The target was a bacterial polymerase beta nucleotidyltransferase domain-containing protein.

Target sequence: MSFGLSDDVIEKMQQVFSQFPNIKEVVVFGSRAKGNYKEGSDIDLALKGTALNLQTLQNLELKLEELYLPYKIDMVIYKNIANDALKEHIDRVGMVLQK

Starting nanobody, numbered sequentially along the chain: QVQLQESGGGLVQPGGSLRLSCAASGFTFSSYAMYWVRQAPEKGLEWVSTIDENGSRTYYKDSVKGRFTVSRDNAKNTLYLQMNSLKPEDAAQYYCAKEDDYVSYSSLLRLEFFYRGQGTQVTVSS

The two are predicted to dock like this:
């Protein structure tokens, strides 16, 4: 169990990410990366890779929705982050889910 | 209750230096990352710097990197910001802030969910 998520949940998400070869790394941030999450905490993810764009996020969201997980999943493309506080947080506390 | 009090602001000429302090109480200071944020007139709150719990890792906004140094003294429950080579664009009300226990994508975007003090004014004029 990692990030307060069952191995089954993690494996299901990893299977979806594997369908997107341009995604080189998926980084968990927020409370689940810090280890002080609540049972219903969001899954906050930063995506690193090549040529990632809004279409990538939309397609990924559709695939993750098909898993019917009981979590809100927020995703951002790391390279596109303009908010310095968000980028600093990811750099400081982010933990790799998938490489 | 969390209490944070900033001090050390003032008026300096461009190129000058100031050292800000933040006295912390009401929580276990050494257990939390700490931030410096600032707000210029008619602008939103802007992140400046972060220091981790033991002071080993520091992070800076690109525009202040190399000029500002964040540090902490956990024995004194005090956070510091050494500001060198000050520019007019650095003029702002500076706040220290405590990292929230529950951090998410949305809370980071707004910065308004962090505990912070009343601030100390930094004015840079030539």
């Amino acid at each position: 169990m990692s990030f307060g998520l069952s191995d089954d949940v993690i494996e299901k998400m990893q299977q979806v990410f594997s369908q997107f070869p341009n995604i080189k790394e998926v980084v968990v941030f927020g409370s689940r990366a810090k280890g002080n999450y609540k049972e219903g905490s969001d899954i906050d993810l930063a995506l690193k890779g090549t040529a990632l764009n809004l279409q990538t996020l939309q397609n990924l969201e559709l695939k993750l929705e098909e898993l019917y997980l009981p979590y809100k999943i927020d995703m951002v493309i790391y390279k596109n982050i303009a908010n310095d506080a968000l980028k600093e947080h990811i750099d400081r506390v982010g933990m790799v889910l998938q490489k | 209750q969390v209490q944070l009090q900033e001090s050390g602001g003032g008026l300096v000429q461009p190129g000058g230096s100031l050292r800000l302090s933040c006295a912390a109480s009401g929580f276990t200071f050494s257990s939390y990352a700490m931030y410096w944020v600032r707000q210029a007139p008619e602008k939103g709150l802007e992140w400046v710097s972060t220091i981790d719990e033991n002071g080993s890792r520091t992070y800076y906004k690109d525009s202040v990197k190399g000029r500002f140094t964040v540090s902490r003294d956990n024995a004194k429950n005090t956070l510091y910001l050494q500001m060198n080579s000050l520019k007019p664009e650095d003029a702002a009300q500076y706040y220290c802030a405590k990292e929230d226990d529950y951090v998410s994508y949305s809370s980071l975007l707004r910065l308004e969910f962090f505990y912070r003090g009343q601030g100390t004014q930094v004015t840079v004029s030539s």

None of these binders was made or assayed, and all structures and effects on binding were predictions.

For the first mutant, R57D, the predicted change in binding was a decrease. In the binder's CDR2, Arg57 had hydrogen-bonded to the backbone of target Arg92, whereas the mutant could not be placed reliably on the target. The new carboxylate may have been repelled by nearby target Asp91. The starting design remained the parent sequence, the best design so far and the basis of the next mutant.

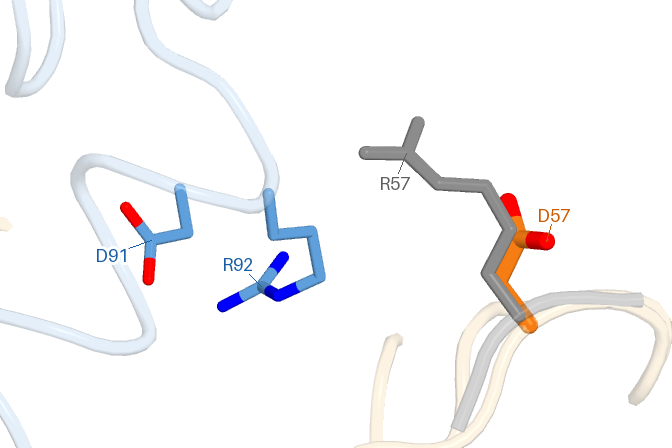
R57D near target Asp91 and Arg92, with the old side chain in gray, the new one in orange and target residues in blue. Here and below, any dashes link polar atoms that lie close in one sampled model; the description keeps to bonds found in a majority of the models.

With A33D in CDR1, predicted affinity was greatly diminished relative to the parent sequence. The binder's Ala33 had only grazed target Arg92. Although an aspartate might in principle pair with that arginine, no dependable binding mode emerged, suggesting that the site lacked room for a larger, charged group. Alanine was kept.

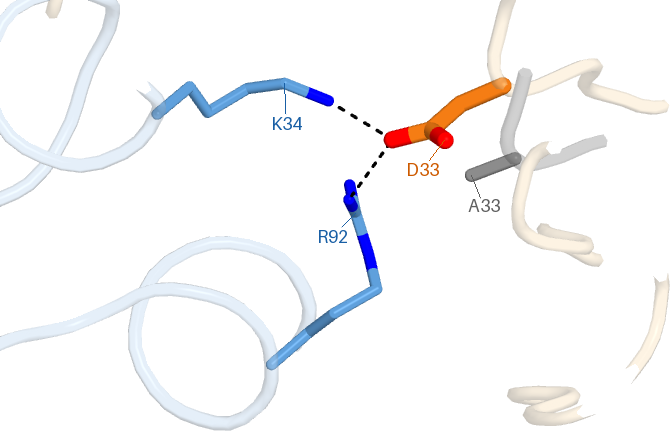
A33D beside target Lys34 and Arg92.

When the binder took on L108I, the computed result was an improvement in binding. Leu108 in CDR3 had rested against target Phe29, Leu86 and His89. Isoleucine preserved these contacts and added target Ala85, while the binder's Leu109 gained contact with target Leu86. The β-branched isomer apparently fitted this largely nonpolar patch better, and the mutant became the parent sequence.

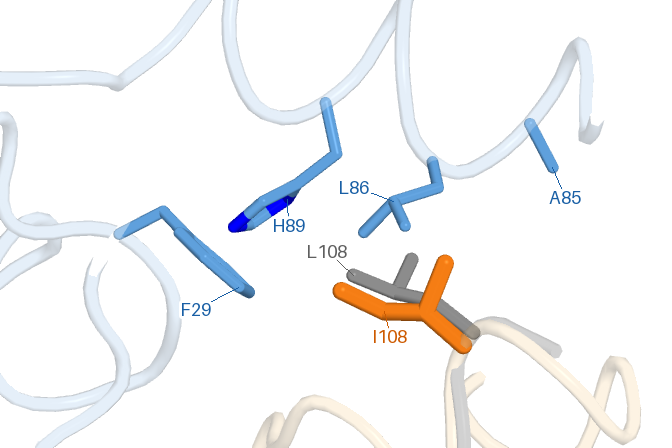
L108I among target Phe29, Ala85, Leu86 and His89.

Modelled affinity after Y105G stood far below that of the parent sequence. Tyr105 in CDR3 had lain against target Phe29, Asp74 and Leu86, with its backbone hydrogen-bonded to target Asp44. Glycine gave no convincing complex, probably because it removed the ring's packing surface and loosened the loop. The mutation was discarded.

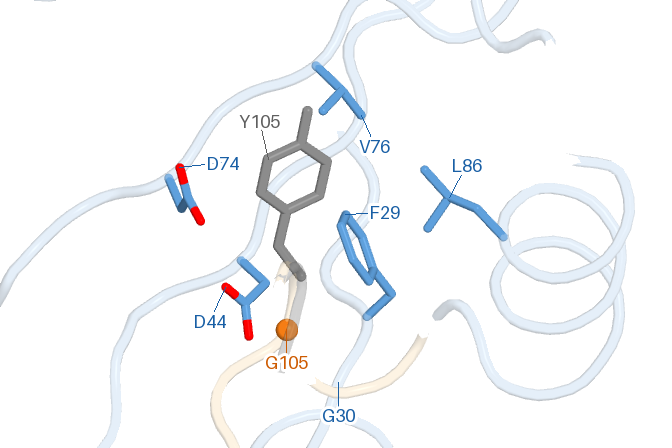
Y105G with target Phe29, Asp44, Asp74, Val76 and Leu86.

For A33Q, T50Y and D101N together, the predicted change was a large decrease in binding. In the parent sequence, Ala33 had brushed target Arg92, Thr50 in CDR2 had hydrogen-bonded to target Glu88 and packed against both residues, and the backbone of Asp101 in CDR3 had bonded to target Asn36. The mutant found no reliable orientation and was dropped. Crowding by the larger side chains was plausible, but no single mutation could be blamed.

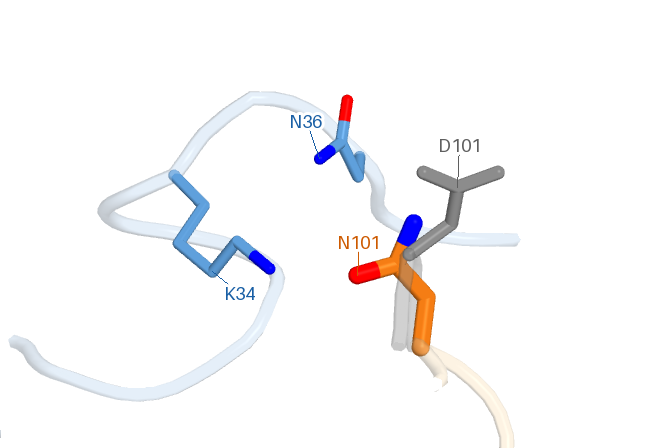
D101N, overlaid on the earlier design's pose, near target Lys34 and Asn36.

Y105T left computed affinity diminished. Threonine kept the backbone hydrogen bond to target Asp44, added another through its side chain and still touched target Phe29, but it lost target Asp74 and Leu86. The added polar bond seemed a poor exchange for the reach of an aromatic ring, and tyrosine stayed.

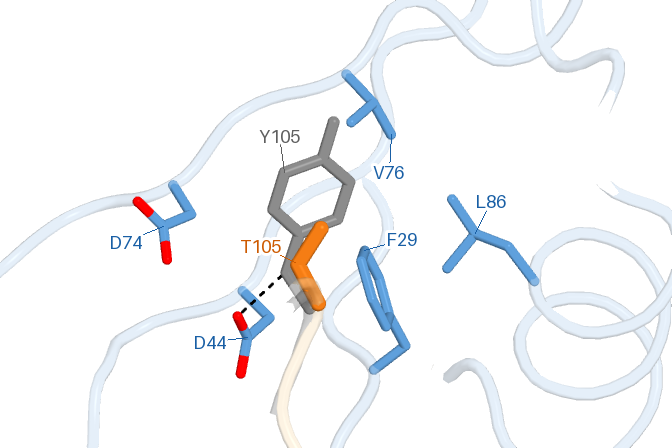
Y105T with target Phe29, Asp44, Asp74 and Leu86.

Introducing E99Y resulted in a large predicted loss of binding. Glu99 in CDR3 had formed salt bridges with target Lys34 and Arg92, and the mutant had no well-defined position on the target. A bulky, neutral ring presumably could not replace a carboxylate between two positive charges, and glutamate was retained.

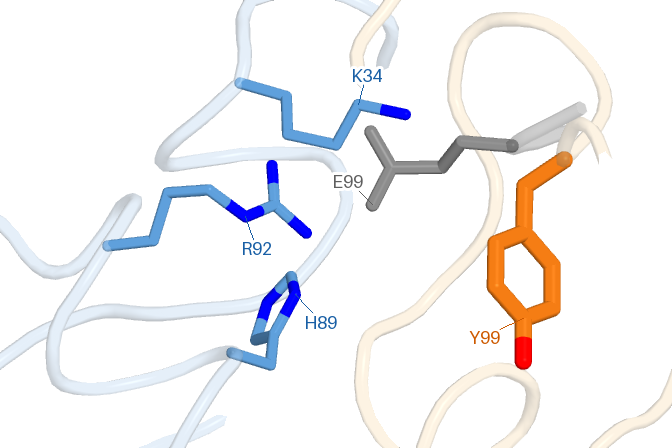
E99Y, overlaid on the earlier design's pose, with target Lys34, His89 and Arg92.

After Y35R, D101N and S104N, expected affinity stood below that of the parent sequence. In CDR1, Tyr35 had hydrogen-bonded to target Arg92; arginine instead formed a salt bridge with target Glu88 but brought its positive charge close to Arg92. In CDR3, Asn101 lost the backbone bond to target Asn36, while Asn104 turned a faint contact with target Asp42 into packing and a hydrogen bond. Repulsion may have outweighed the gains, although the effects were not separable. None was carried forward.

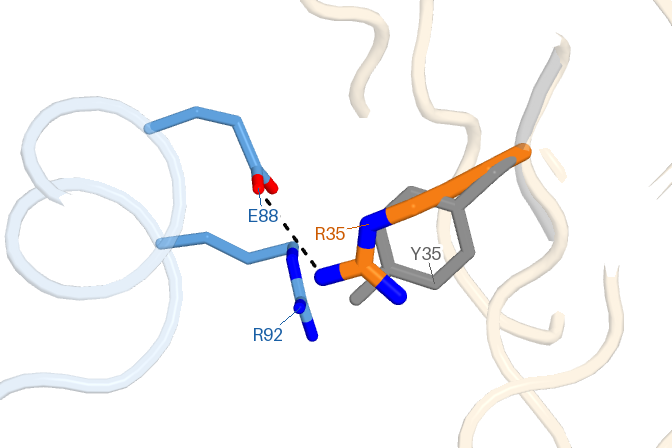
Y35R beside target Glu88 and Arg92.

The modelled change in binding for S106R was an increase. Ser106 in CDR3 had made no persistent contact, whereas arginine reached target Asp74 to form a salt bridge. This apparently outweighed both its proximity to the positive target Lys72 and the loss of packing between binder Val103 and target Gly30. The mutation entered the parent sequence.

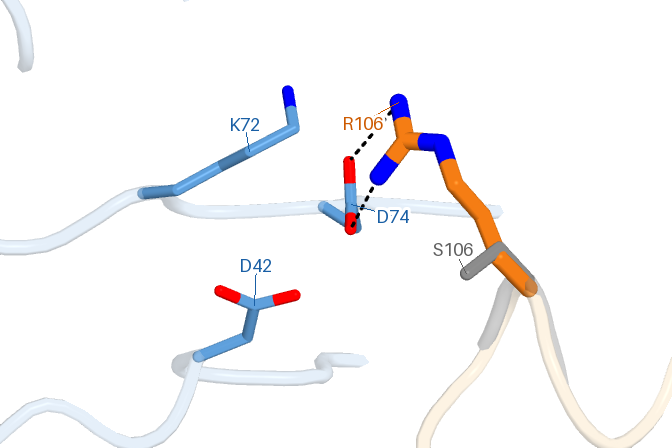
S106R with target Asp42, Lys72 and Asp74.

With D100E in CDR3, predicted affinity was reduced. Both residues hydrogen-bonded to target Lys34 through the backbone, so the contacts did not explain the decline. The parent sequence was unchanged.

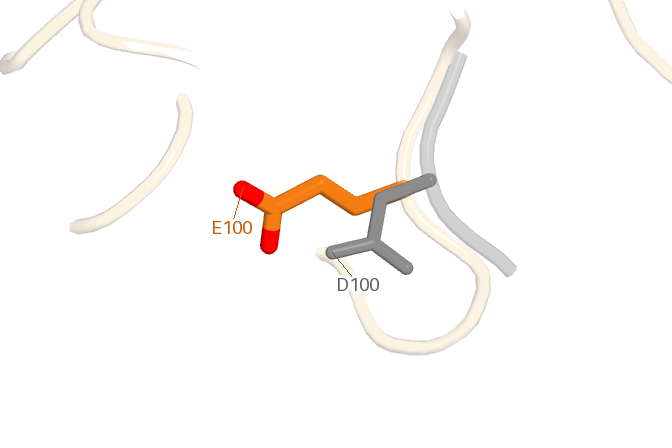
D100E, with no target residue near enough to be drawn.

When the binder took on S56D and I108L, the computed result was a loss of binding. Position 56 in CDR2 made no lasting contact as either residue, while restoring Leu108 gave up target Ala85. This agreed with the earlier preference for isoleucine, although the new aspartate may also have contributed. Both mutations were set aside.

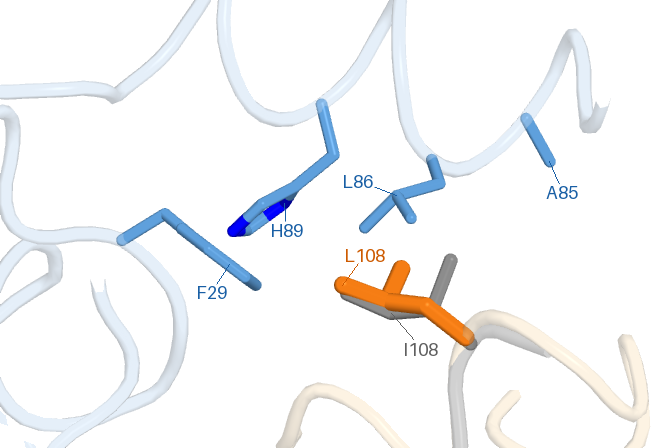
I108L among target Phe29, Ala85, Leu86 and His89.

Predicted affinity after D101K and V103A fell far below that of the parent sequence. Val103 in CDR3 had packed against target Lys34 and His89 and hydrogen-bonded through its backbone to target Ser31, while Asp101 lightly touched target Ser31, Lys34 and Asn36. The mutant yielded no trustworthy complex and was rejected. Reduced packing, a new positive charge near target Lys34, or both could have been responsible.

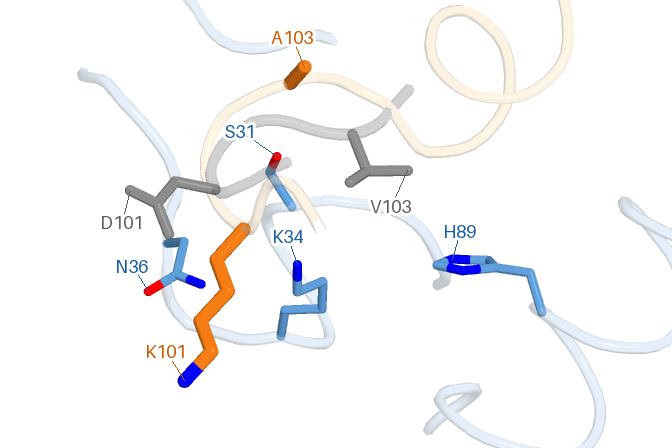
V103A and D101K, overlaid on the earlier design's pose, with target Ser31, Lys34, Asn36 and His89.

For S56A, D100E and V103P, the expected change in binding was an increase. Pro103 kept the packing on target Lys34 and His89 and the bond to the backbone of target Ser31, losing its other bond to that serine but gaining packing on it and on target Gly30. Binder Ala56 made no stable contact, and Glu100 only skimmed target Lys34. Elsewhere, binder Tyr102 gained target Tyr37, and Ile108 lost target Phe29. Proline may have stiffened the loop in a complementary shape, but its effect was not isolated. All three mutations joined the parent sequence.

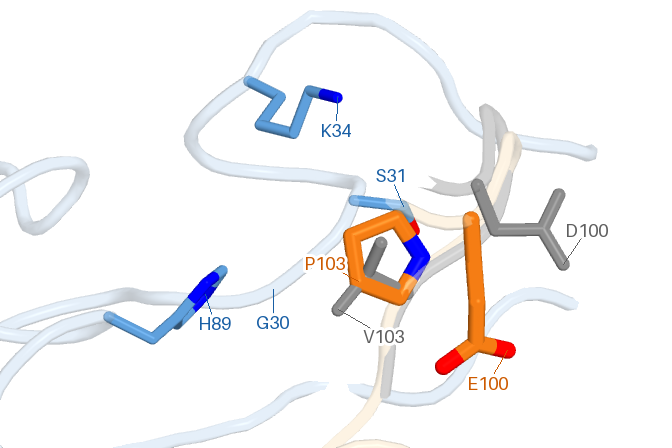
V103P and D100E with target Gly30, Ser31, Lys34 and His89.

P103E with Y105R left modelled affinity greatly diminished. Binder Pro103 had fitted against target Gly30, Ser31, Lys34 and His89, and Tyr105 against target Phe29, Asp74 and Leu86. The mutant could not be positioned with confidence, perhaps because flexible, charged side chains were poor substitutes for two packed rings. It was discarded.

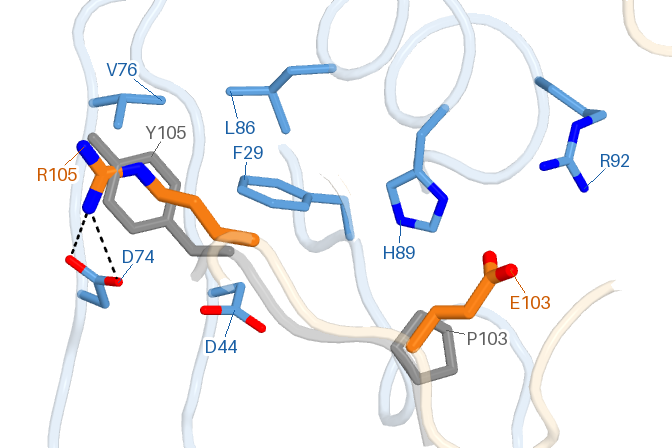
P103E and Y105R with target Phe29, Asp74, Leu86 and His89.

Introducing T50N resulted in a large computed loss of binding. Asparagine preserved the hydrogen bond and packing with target Glu88 but no longer packed against target Arg92. Threonine's branched shape therefore appeared to matter, although this one contact only partly explained so large a decline. Thr50 remained.

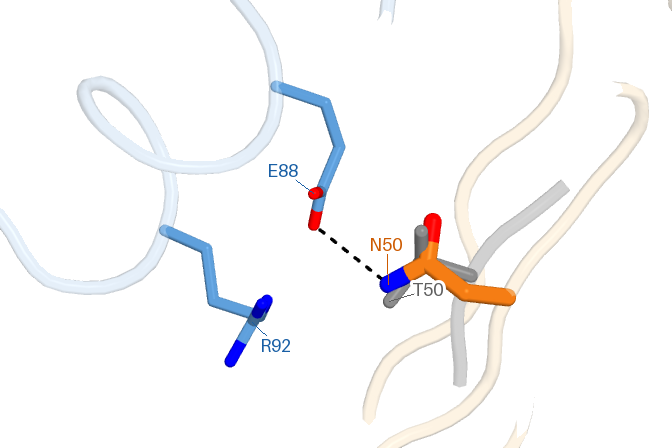
T50N beside target Glu88 and Arg92.

After P103V and R106L, predicted affinity stood far below that of the parent sequence. Valine regained a hydrogen bond to target Ser31 but packed only on target Lys34, and leucine forfeited the salt bridge to target Asp74. Binder Tyr102 lost target Tyr37, although Ile108 recovered target Phe29. Either mutation could have driven the decline, and neither was kept.

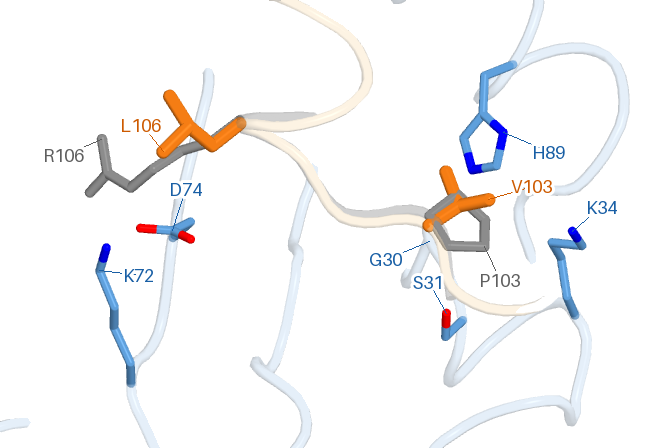
P103V and R106L with target Gly30, Ser31, Lys34, Asp74 and His89.

For R57K, there was essentially no predicted change in binding. Lysine lost the hydrogen bond to the backbone of target Arg92 and formed no steady replacement. That bond thus seemed dispensable, and the earlier cost of aspartate more likely reflected its negative charge or short side chain. The parent sequence kept Arg57.

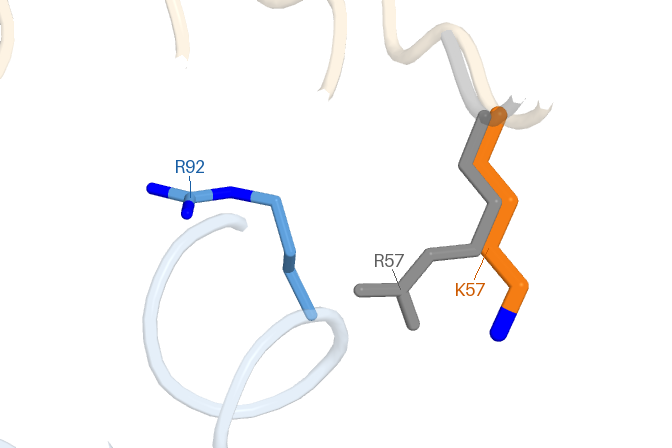
R57K beside target Arg92.

With L111N and E112D in CDR3, computed affinity improved over the parent sequence. Position 111 grazed target Ala85 both before and after, and position 112 had no consistent contact in either form. Binder Tyr105 gained packing on target Val76 while Leu109 lost target Leu86, hinting at a small shift of the loop, but the mutated residues' own contacts did not explain the gain. Both were adopted.

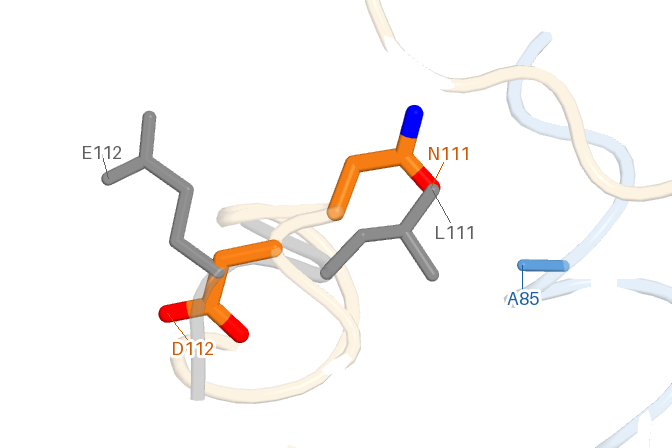
L111N and E112D near target Ala85.

This mutant was the best design overall. It carried S56A, D100E, V103P, S106R, L108I, L111N and E112D, had a confidently modelled interface, and was predicted to bind far better than the starting nanobody.

Final sequence: QVQLQESGGGLVQPGGSLRLSCAASGFTFSSYAMYWVRQAPEKGLEWVSTIDENGARTYYKDSVKGRFTVSRDNAKNTLYLQMNSLKPEDAAQYYCAKEEDYPSYRSILRNDFFYRGQGTQVTVSS

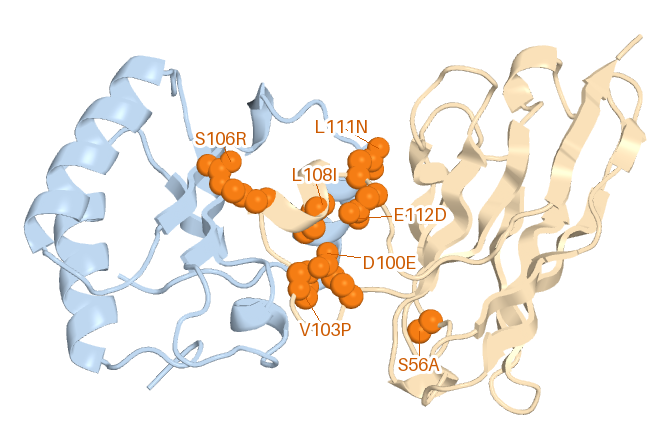
The final complex, with the target in pale blue, the binder in pale orange and side chains that differ from the start as orange spheres.

The predictions favored an interface carried mainly by the binder's CDR3. Its packing came from an aromatic ring at 105 against target Phe29, Val76 and Leu86, isoleucine at 108 against target Ala85, Leu86 and His89, and, on the evidence of combined mutations, proline at 103 beside target Gly30 and Ser31. Complementary charges were preferred around these, with glutamate at 99 between target Lys34 and Arg92 and arginine at 106 reaching target Asp74. Outside CDR3, the models favored threonine at 50 against target Glu88 and Arg92, a small residue at 33, and either arginine or lysine at 57. Binder Trp47, Tyr59, Lys61 and Tyr102 also made contacts but were never varied. The predictions disfavored shrinking or charging positions 103 and 105, enlarging 50, placing aspartate at 33 or 57, replacing the acid at 99 with a neutral ring and, less certainly, adding positive charge at 35 or 101, close to target Arg92 and Lys34.